# Side-chain swaps in a minibinder against a HicB-like antitoxin

The target is the HicB-like antitoxin of toxin-antitoxin system domain-containing protein from Exiguobacterium.

Target sequence: MQKFKYYAVITPDLEDGGFLVRFPDLENVYTEGETLLESVKHAEEVLESMLEVMIDYNDEFSPPSPVSEITIAEGESLVAVEVNVTPKGTTGDFRR

Starting binder: QKRRFVLPQVKLMARRKLSPREYREFERELEQAENVEEILEVIKKFMPGKYRRMLRIVQRILQ

A model of the two together, with the target as the first chain:
């Protein structure tokens, strides 16, 4: 088991309602939610899942940036997301 | 080609939007998709009202 902590940025989706989620340090990781609180939960789920995928494939990925280096726009929310990744299990069915 | 990034994220989003029965059918068709265009067609079939947002997310995952 390994612990990871990354910041997520949650942005109101002005086109379709709800919220979009991105991770400034993880370029290929995104999700969405209908409320801010739901979006935080979804950020936890996608972060755990995609870190497991990247570890399984031996992908390189950036370490987390400190909060002082993250810039957000008006209306966006910045949330610390912490997950535990186990060597296998959560992403096995998503491959191929 | 980027299936390992796209599929897990699409499945997570779909599971939140579809009933368990619908999700199972979605997952079966998604596993048959051979490229991004086919993945997007499955998304549009099962979640037409959320297709535009999911398309934008898939495009960002692939960029």

Every structure and outcome here comes from computational prediction, with nothing measured at the bench.

## R3E + K11L + I57V

Q: The starting binder is our baseline. Its R3 and K11 have no steady hold on the target, while I57 rests against target L20 and E32. What does R3E + K11L + I57V do?

A: Computed binding goes down, so the baseline stays. V57 meets target Y30, T31 and E32 but leaves L20, and binder R53 loses its salt bridge to target D13. Valine may be too short here, though the other swaps could contribute.

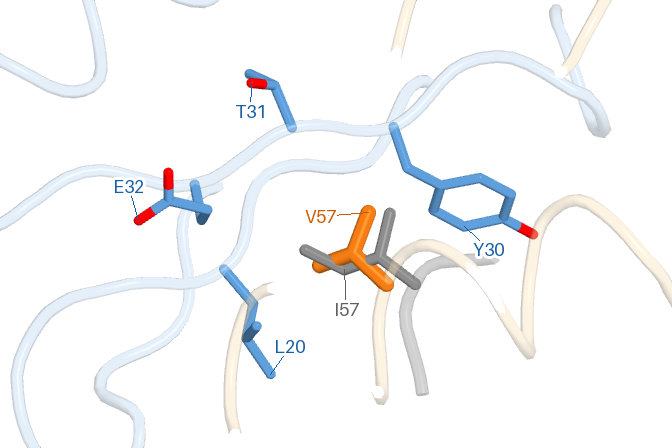
I57V is shown with the old side chain in gray, the new one in orange, and target L20, Y30, T31 and E32 in blue. Each close-up shows one of several predicted models, with close polar atoms joined by dashes; a bond that most other predictions lack is treated as absent in the text.

## L7K + M13K + K17T

Q: Binder M13 lies against target E32, K17 forms a salt bridge with that same glutamate, and L7 has no regular partner. How does L7K + M13K + K17T fare?

A: The mutant is predicted to be very damaging. K13 takes over the bridge that T17 cannot make, while binder R16 loses its hydrogen bond to target T31. Supplying the charge from one helical turn away may be a poor substitute, but no swap is tested alone.

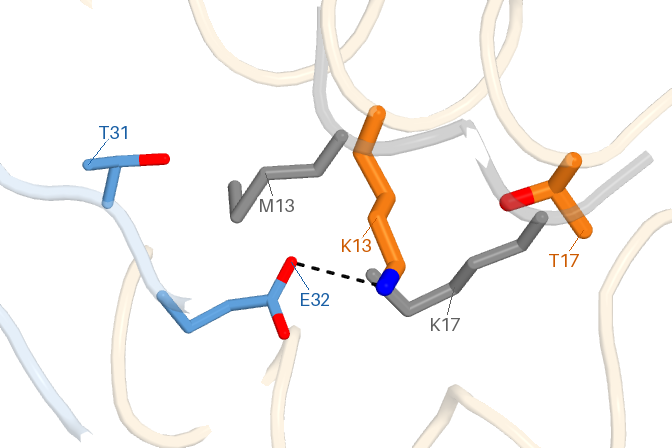
M13K + K17T is shown beside target T31 and E32.

## L7A + K50R + R52Q

Q: In the binder's fourth helix, K50 pairs with target E34 and R52 with target D16. Adding a swap at the unengaged L7 gives L7A + K50R + R52Q. What follows?

A: These swaps are expected to hurt. R50 keeps the E34 bridge, but Q52 loses touch, and binder R53 gives up target L20 and the D16 backbone. Removing a positive charge beside an acidic loop is a plausible cause.

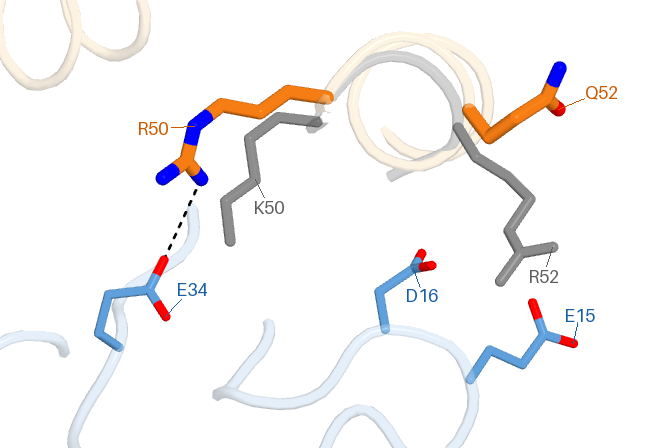
K50R + R52Q appears with target E15, D16 and E34.

## F5Y + K11L

Q: F5, in the binder's first helix, nestles among target N28, M50 and M54, while K11 makes no lasting contact. What would you expect of F5Y + K11L?

A: The pair is predicted to be tolerated, with no clear gain, and is not kept. Y5 retains those neighbors, adds target V53 and hydrogen-bonds to D59. Binder M13 slips off target E32, which might offset the new bond.

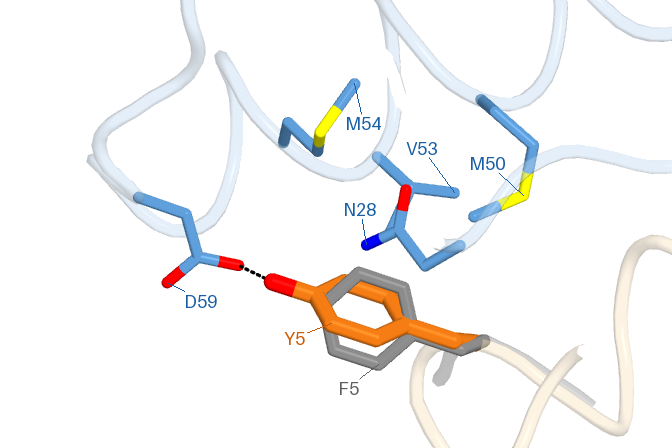
F5Y is drawn among target N28, M50, V53, M54 and D59.

## K50L + I61L

Q: Binder K50 bridges to target E34, and I61 leans on target Y30. What happens with leucine at both sites, K50L + I61L?

A: Computed binding goes down sharply. L50 touches target E32 in place of the salt bridge, and L61 contacts target R22 and Y30. Leucine probably suits the acidic surface near position 50 poorly, although the altered branching at 61 may matter too.

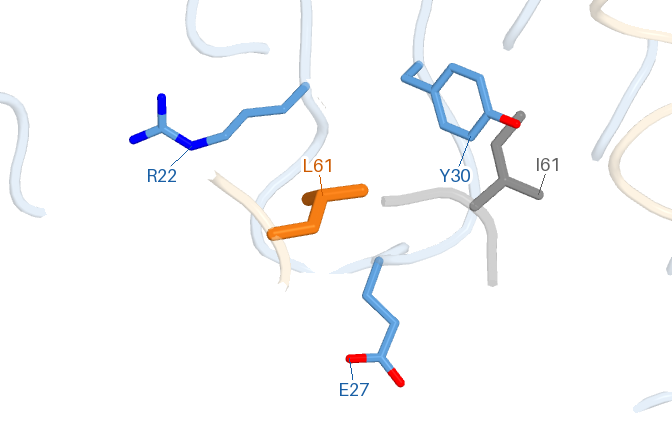
I61L is shown near target R22, E27 and Y30, with the old binder laid onto the new pose.

## M13A + R16Y + R52W

Q: Binder M13 touches target E32, and R52 pairs with target D16. Binder R16 hydrogen-bonds to target T31 and H42 and bridges to E45. Where does M13A + R16Y + R52W lead?

A: It is expected to hurt badly. Y16 lies against target H42 and hydrogen-bonds to E45, but A13 and W52 find no steady partners, and the binder shifts position. With so much moving, the loss cannot be assigned to one swap.

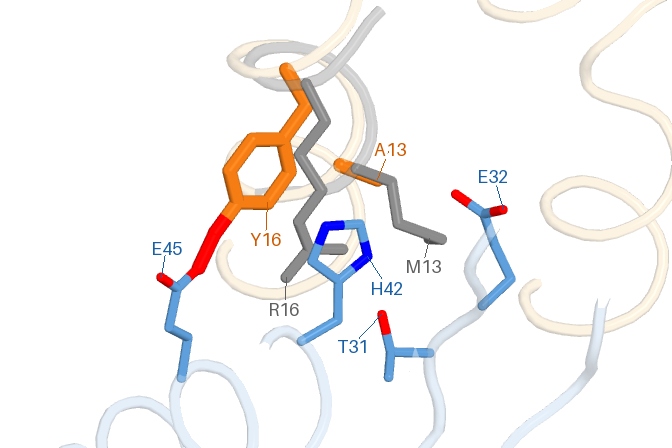
M13A + R16Y is shown with target T31, E32, H42 and E45.

## R4W + I61H

Q: Binder R4 lies along target V53 and Y57 and forms a salt bridge with D59. Near the binder's other end, I61 touches target Y30. What about R4W + I61H?

A: This mutant is predicted to be severely damaging. W4 abandons the arginine's partners and only grazes target M50. H61 stays on target Y30 and hydrogen-bonds to the E27 backbone. The bulky indole may not fit, or a polar ring may serve Y30 less well than isoleucine.

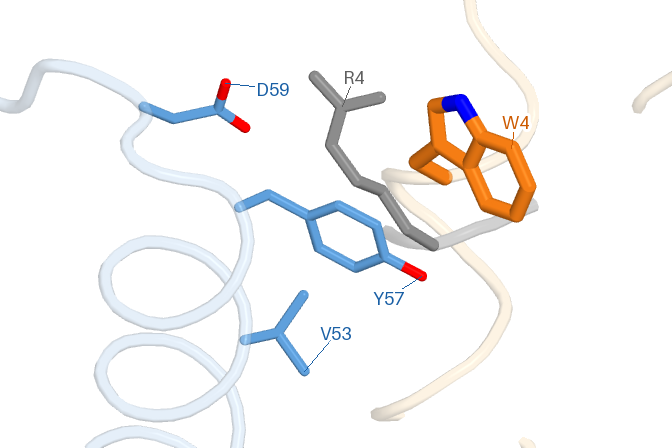
R4W appears alongside target V53, Y57 and D59.

## F5L + P8V

Q: Binder F5 and P8 share target M50, and F5 also reaches target N28 and M54. Does F5L + P8V change anything?

A: Computed binding holds about level, and the baseline remains. L5 keeps target N28 and M50 but loses M54, while V8 covers M50 and V53. Hydrophobic contact gained at one position may balance what is lost at the other.

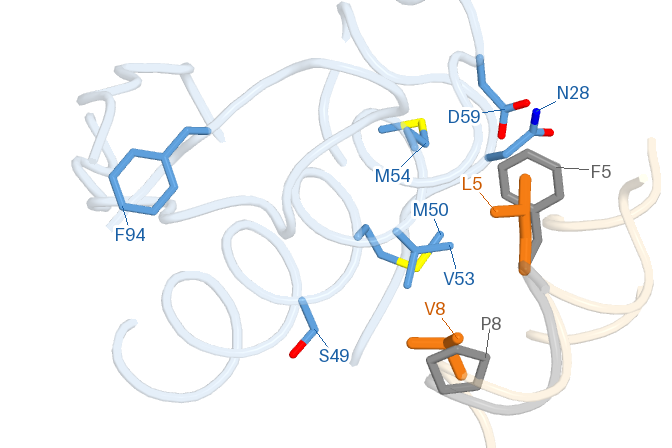
F5L + P8V is shown with target residues including N28, M50, V53 and M54.

## F5Y + K11L + R60L

Q: Binder F5 sits by target N28, M50 and M54, binder K11 is unengaged, and R60 rests on target Y30. How does F5Y + K11L + R60L compare with the baseline?

A: Computed binding goes down. Y5 again bonds to target D59 and L60 stays on target Y30, but salt bridges break between binder K50 and target E34 and between binder R53 and target D13. Since F5Y + K11L is neutral, R60L appears costly in this setting, perhaps through those lost bridges.

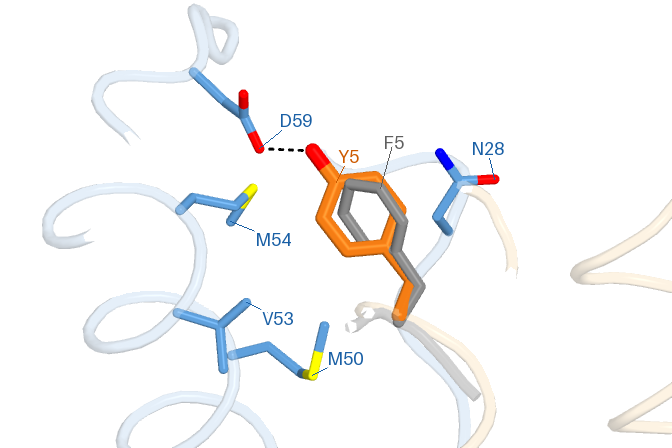
F5Y is pictured against target N28, M50, V53, M54 and D59.

## K50L + I61V

Q: Return to binder K50, paired with target E34, and I61, set against target Y30. What does K50L + I61V bring?

A: A large drop in computed binding. L50 again touches target E32 without a salt bridge, and V61 moves from target Y30 to E27. Both K50L mutants fare very poorly, which suggests the charge matters, but both also replace I61.

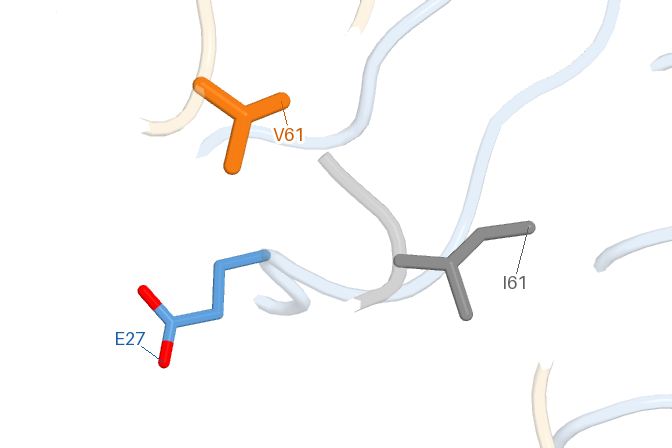
I61V is shown by target E27, with the old binder superimposed on the new pose.

## F5Y + R53K + R60L

Q: Binder R53 bridges to target D13, E32 and E34, touches L20, and hydrogen-bonds to the backbone of D16 and G17. Binder F5 contacts target N28, M50 and M54, and R60 contacts target Y30. What is your guess for F5Y + R53K + R60L?

A: It is predicted to be advantageous and becomes the baseline. K53 fits among target D13, D16, L20 and E32, bridging to D13 and bonding to the backbone of G17 and F19. Y5 bonds to target D59, while L60 touches target Y30 and binder Q63 gains a hydrogen bond to it.

The unfavorable F5Y + K11L + R60L differs only in having L11 and R53. Because position 11 makes no steady contact, R53K is the likeliest explanation: lysine's compact charged tip may fit this site better than arginine's broad one.

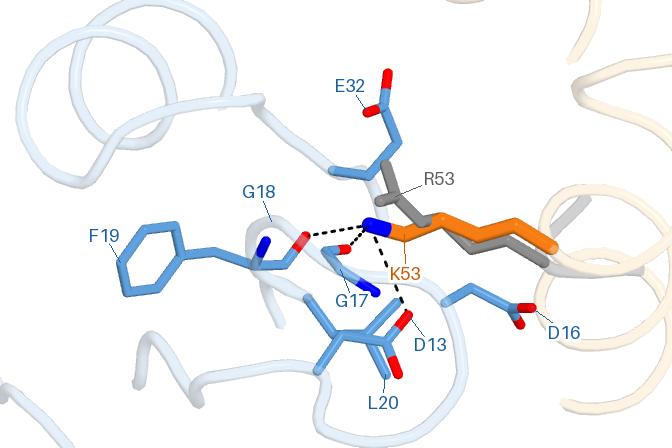
R53K is shown amid target D13, D16, G17, F19, L20 and E32.

## K50S + L60I

Q: In the new baseline, K50 still pairs with target E34, and L60 lies on target Y30. What comes of K50S + L60I?

A: The pair is expected to hurt. S50 has no stable contact, and although I60 stays on target Y30, binder Q63 loses its bond there. The missing charge at 50 is again a suspect, alongside the changed shape at 60.

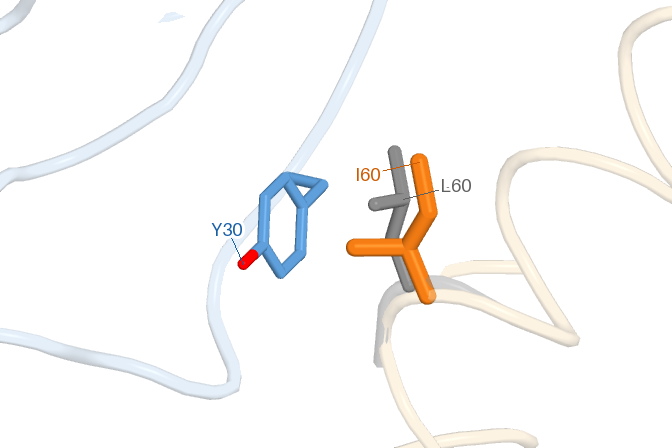
L60I is drawn next to target Y30.

## K53F + L60I

Q: Binder K53 engages target D13 and the backbone of G17 and F19, while L60 touches target Y30. How does K53F + L60I turn out?

A: Computed binding goes down steeply. F53 lies against target L20, T31 and E32, and I60 remains on target Y30. A phenyl ring can supply neither lysine's salt bridge nor its hydrogen bonds, which probably explains much of the loss, though L60I may add to it.

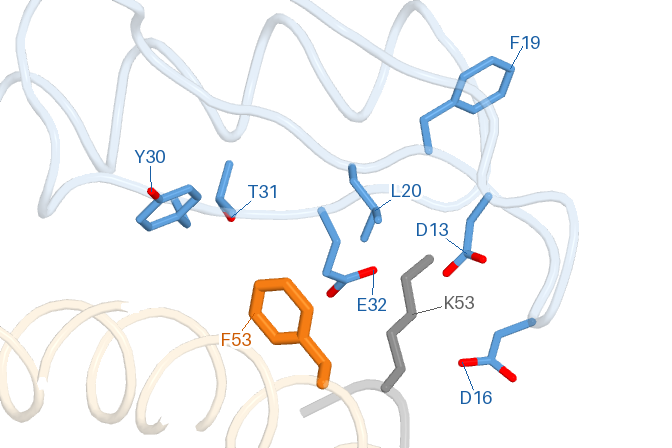
K53F appears with target residues including D13, F19, L20, T31 and E32.

## R4I + R52K

Q: Binder R4 now touches target Y57 and bridges to D59, while R52 bridges to target D16. What is the effect of R4I + R52K?

A: It is predicted to be tolerated, leaving the baseline in place. I4 keeps target Y57 without the D59 bridge, and K52 pairs with target E15 and D16. Either the bridge from position 4 is dispensable or the lysine makes up for it.

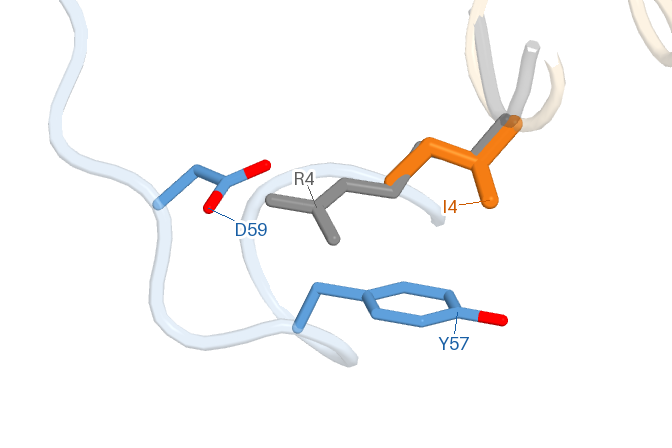
R4I is shown with target Y57 and D59.

## Y5L + M13S + R56Y

Q: Binder Y5 spans target N28, M50, V53, M54 and D59, and M13 just brushes target T31 and E32. Binder R56 bridges to target D13, E15 and D16. What does Y5L + M13S + R56Y do?

A: The mutant is predicted to be highly damaging. L5 keeps only target N28, S13 skims target E32, and Y56 trades the salt bridges for contact with target L20. Binder Q9 also loses its bonds to the target backbone. Leucine at 5 is tolerated in F5L + P8V, so the lost charge at 56, or the combination, seems a likelier cause than Y5L alone.

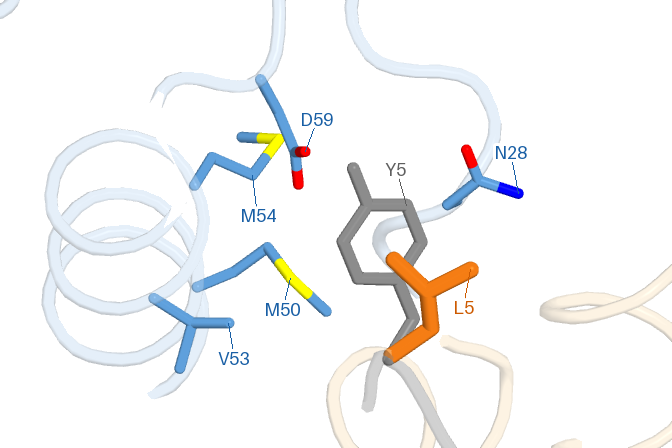
Y5L is drawn with target N28, M50, V53, M54 and D59.

## M13S + R52E

Q: Binder M13 makes only glancing contact with target T31 and E32, and R52 pairs with target D16. Which way does M13S + R52E go?

A: Computed binding goes down. S13 hardly reaches target E32, E52 has no steady partner, and binder K17 loses its bridge to target E32. The target's E15 and D16 probably repel the new glutamate, although M13S is not ruled out.

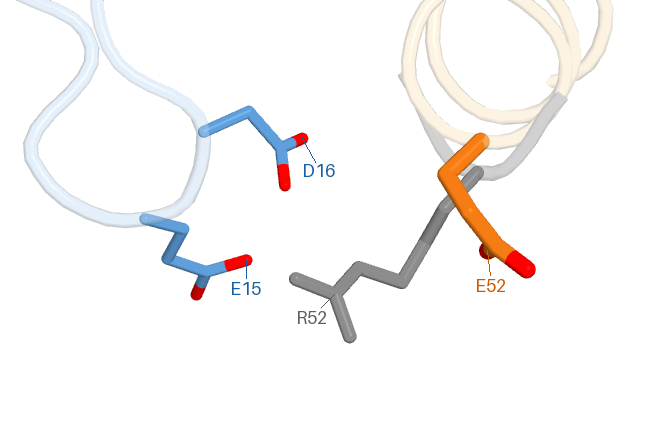
R52E is shown near target E15 and D16.

## P8L + R56H + L60I

Q: Binder P8 touches target M50 and V53, R56 pairs with target D13, E15 and D16, and L60 meets target Y30. What should we expect from P8L + R56H + L60I?

A: These swaps are predicted to be damaging. L8 adds target S49 and I60 holds target Y30, but H56 loses the salt bridges and merely grazes target L20. Histidine is shorter than arginine and mostly uncharged, so it plausibly serves the acidic cluster poorly, though its effect is not isolated.

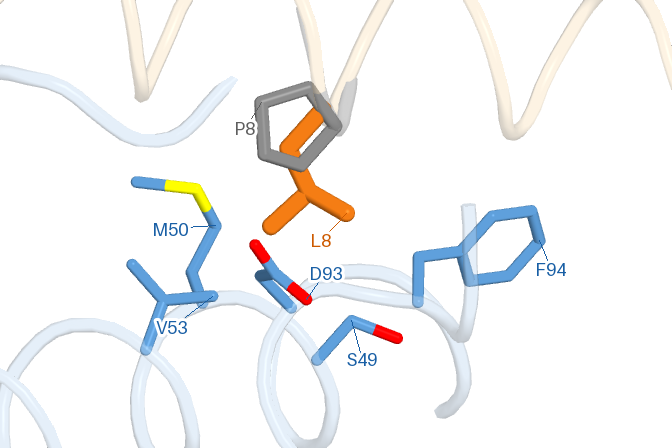
P8L appears with target S49, M50, V53, D93 and F94.

## P8V + R16A

Q: Binder P8 rests on target M50 and V53. Binder R16 hydrogen-bonds to target T31 and H42 and bridges to E45. How does P8V + R16A fare?

A: Computed binding goes up, and this mutant becomes the baseline. V8 touches target M50, and A16 scarcely reaches target H42. Elsewhere, binder R4 regains target V53, and K53 adds a salt bridge to target E32. The contacts at the swapped sites do not explain the gain; perhaps the pair lets neighboring residues settle better.

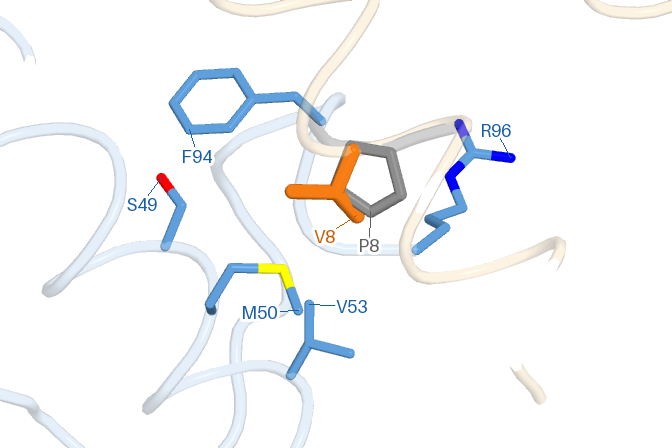
P8V is shown with target S49, M50, V53, F94 and R96.

## Y5F + V8S

Q: Binder Y5 contacts target N28, M50, V53 and M54 and hydrogen-bonds to D59, while V8 sits on target M50. What happens with Y5F + V8S?

A: The pair is expected to hurt and is not kept. F5 retains the packing but loses the hydrogen bond, S8 only skims target M50 and V53, and binder K53 loses its bridge to target E32. Since F5Y + K11L makes little difference, a small polar serine facing a hydrophobic patch is the more likely problem.

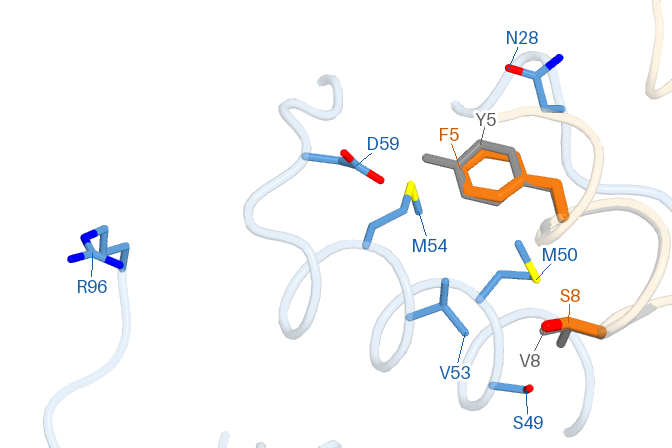
Y5F + V8S is drawn with target residues including N28, M50, V53, M54 and D59.

## What this target wants from a binder

The best design carries F5Y + P8V + R16A + R53K + R60L. Its computed binding is far better than the starting binder's, and its interface is modelled with confidence.

Final binder: QKRRYVLVQVKLMARAKLSPREYREFERELEQAENVEEILEVIKKFMPGKYRKMLRIVQLILQ

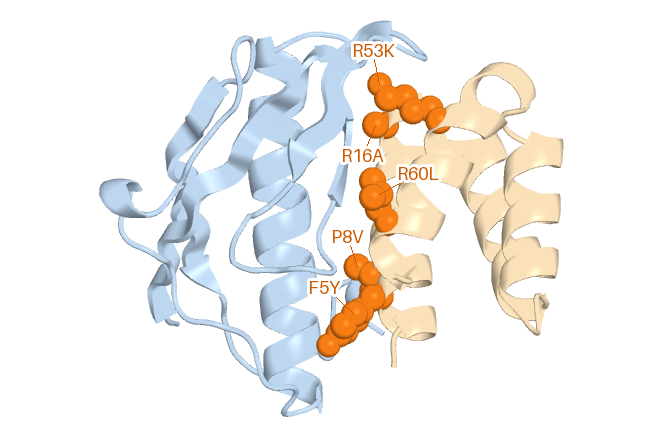
The whole final complex shows the target in pale blue and the binder in pale orange, with side chains that differ from the start as orange spheres.

The predictions favor positive charges along the binder's fourth helix, at 50, 52, 53 and 56, facing target D13, E15, D16, E32 and E34. Lysine appears best suited to 53, where it reaches both acidic side chains and the target backbone. Every mutant that removes one of these charges lowers computed binding, though each carries other swaps too. Farther along, the favored design keeps isoleucine at 57, against target L20 and E32, and at 61, against target Y30. Binder L60 also touches Y30, but shows no benefit of its own.

On the first helix, the predictions favor hydrophobic cover for target M50, V53 and M54, supplied by an aromatic ring at 5 and valine at 8. Binder R4 reaches target Y57 and D59, and K17 pairs with target E32. Binder Q9 bonds to the backbone of target N28 and Y30, and L12 touches target V46, although neither is tested by a swap. Position 16 can be as small as alanine, at least alongside V8.

The predictions argue against neutral or acidic residues opposite the target's acidic cluster and, less certainly, against tryptophan at 4, serine at 8 or replacing I61. They also caution against judging a side chain by its contacts alone, since the best design does without the well-connected R16.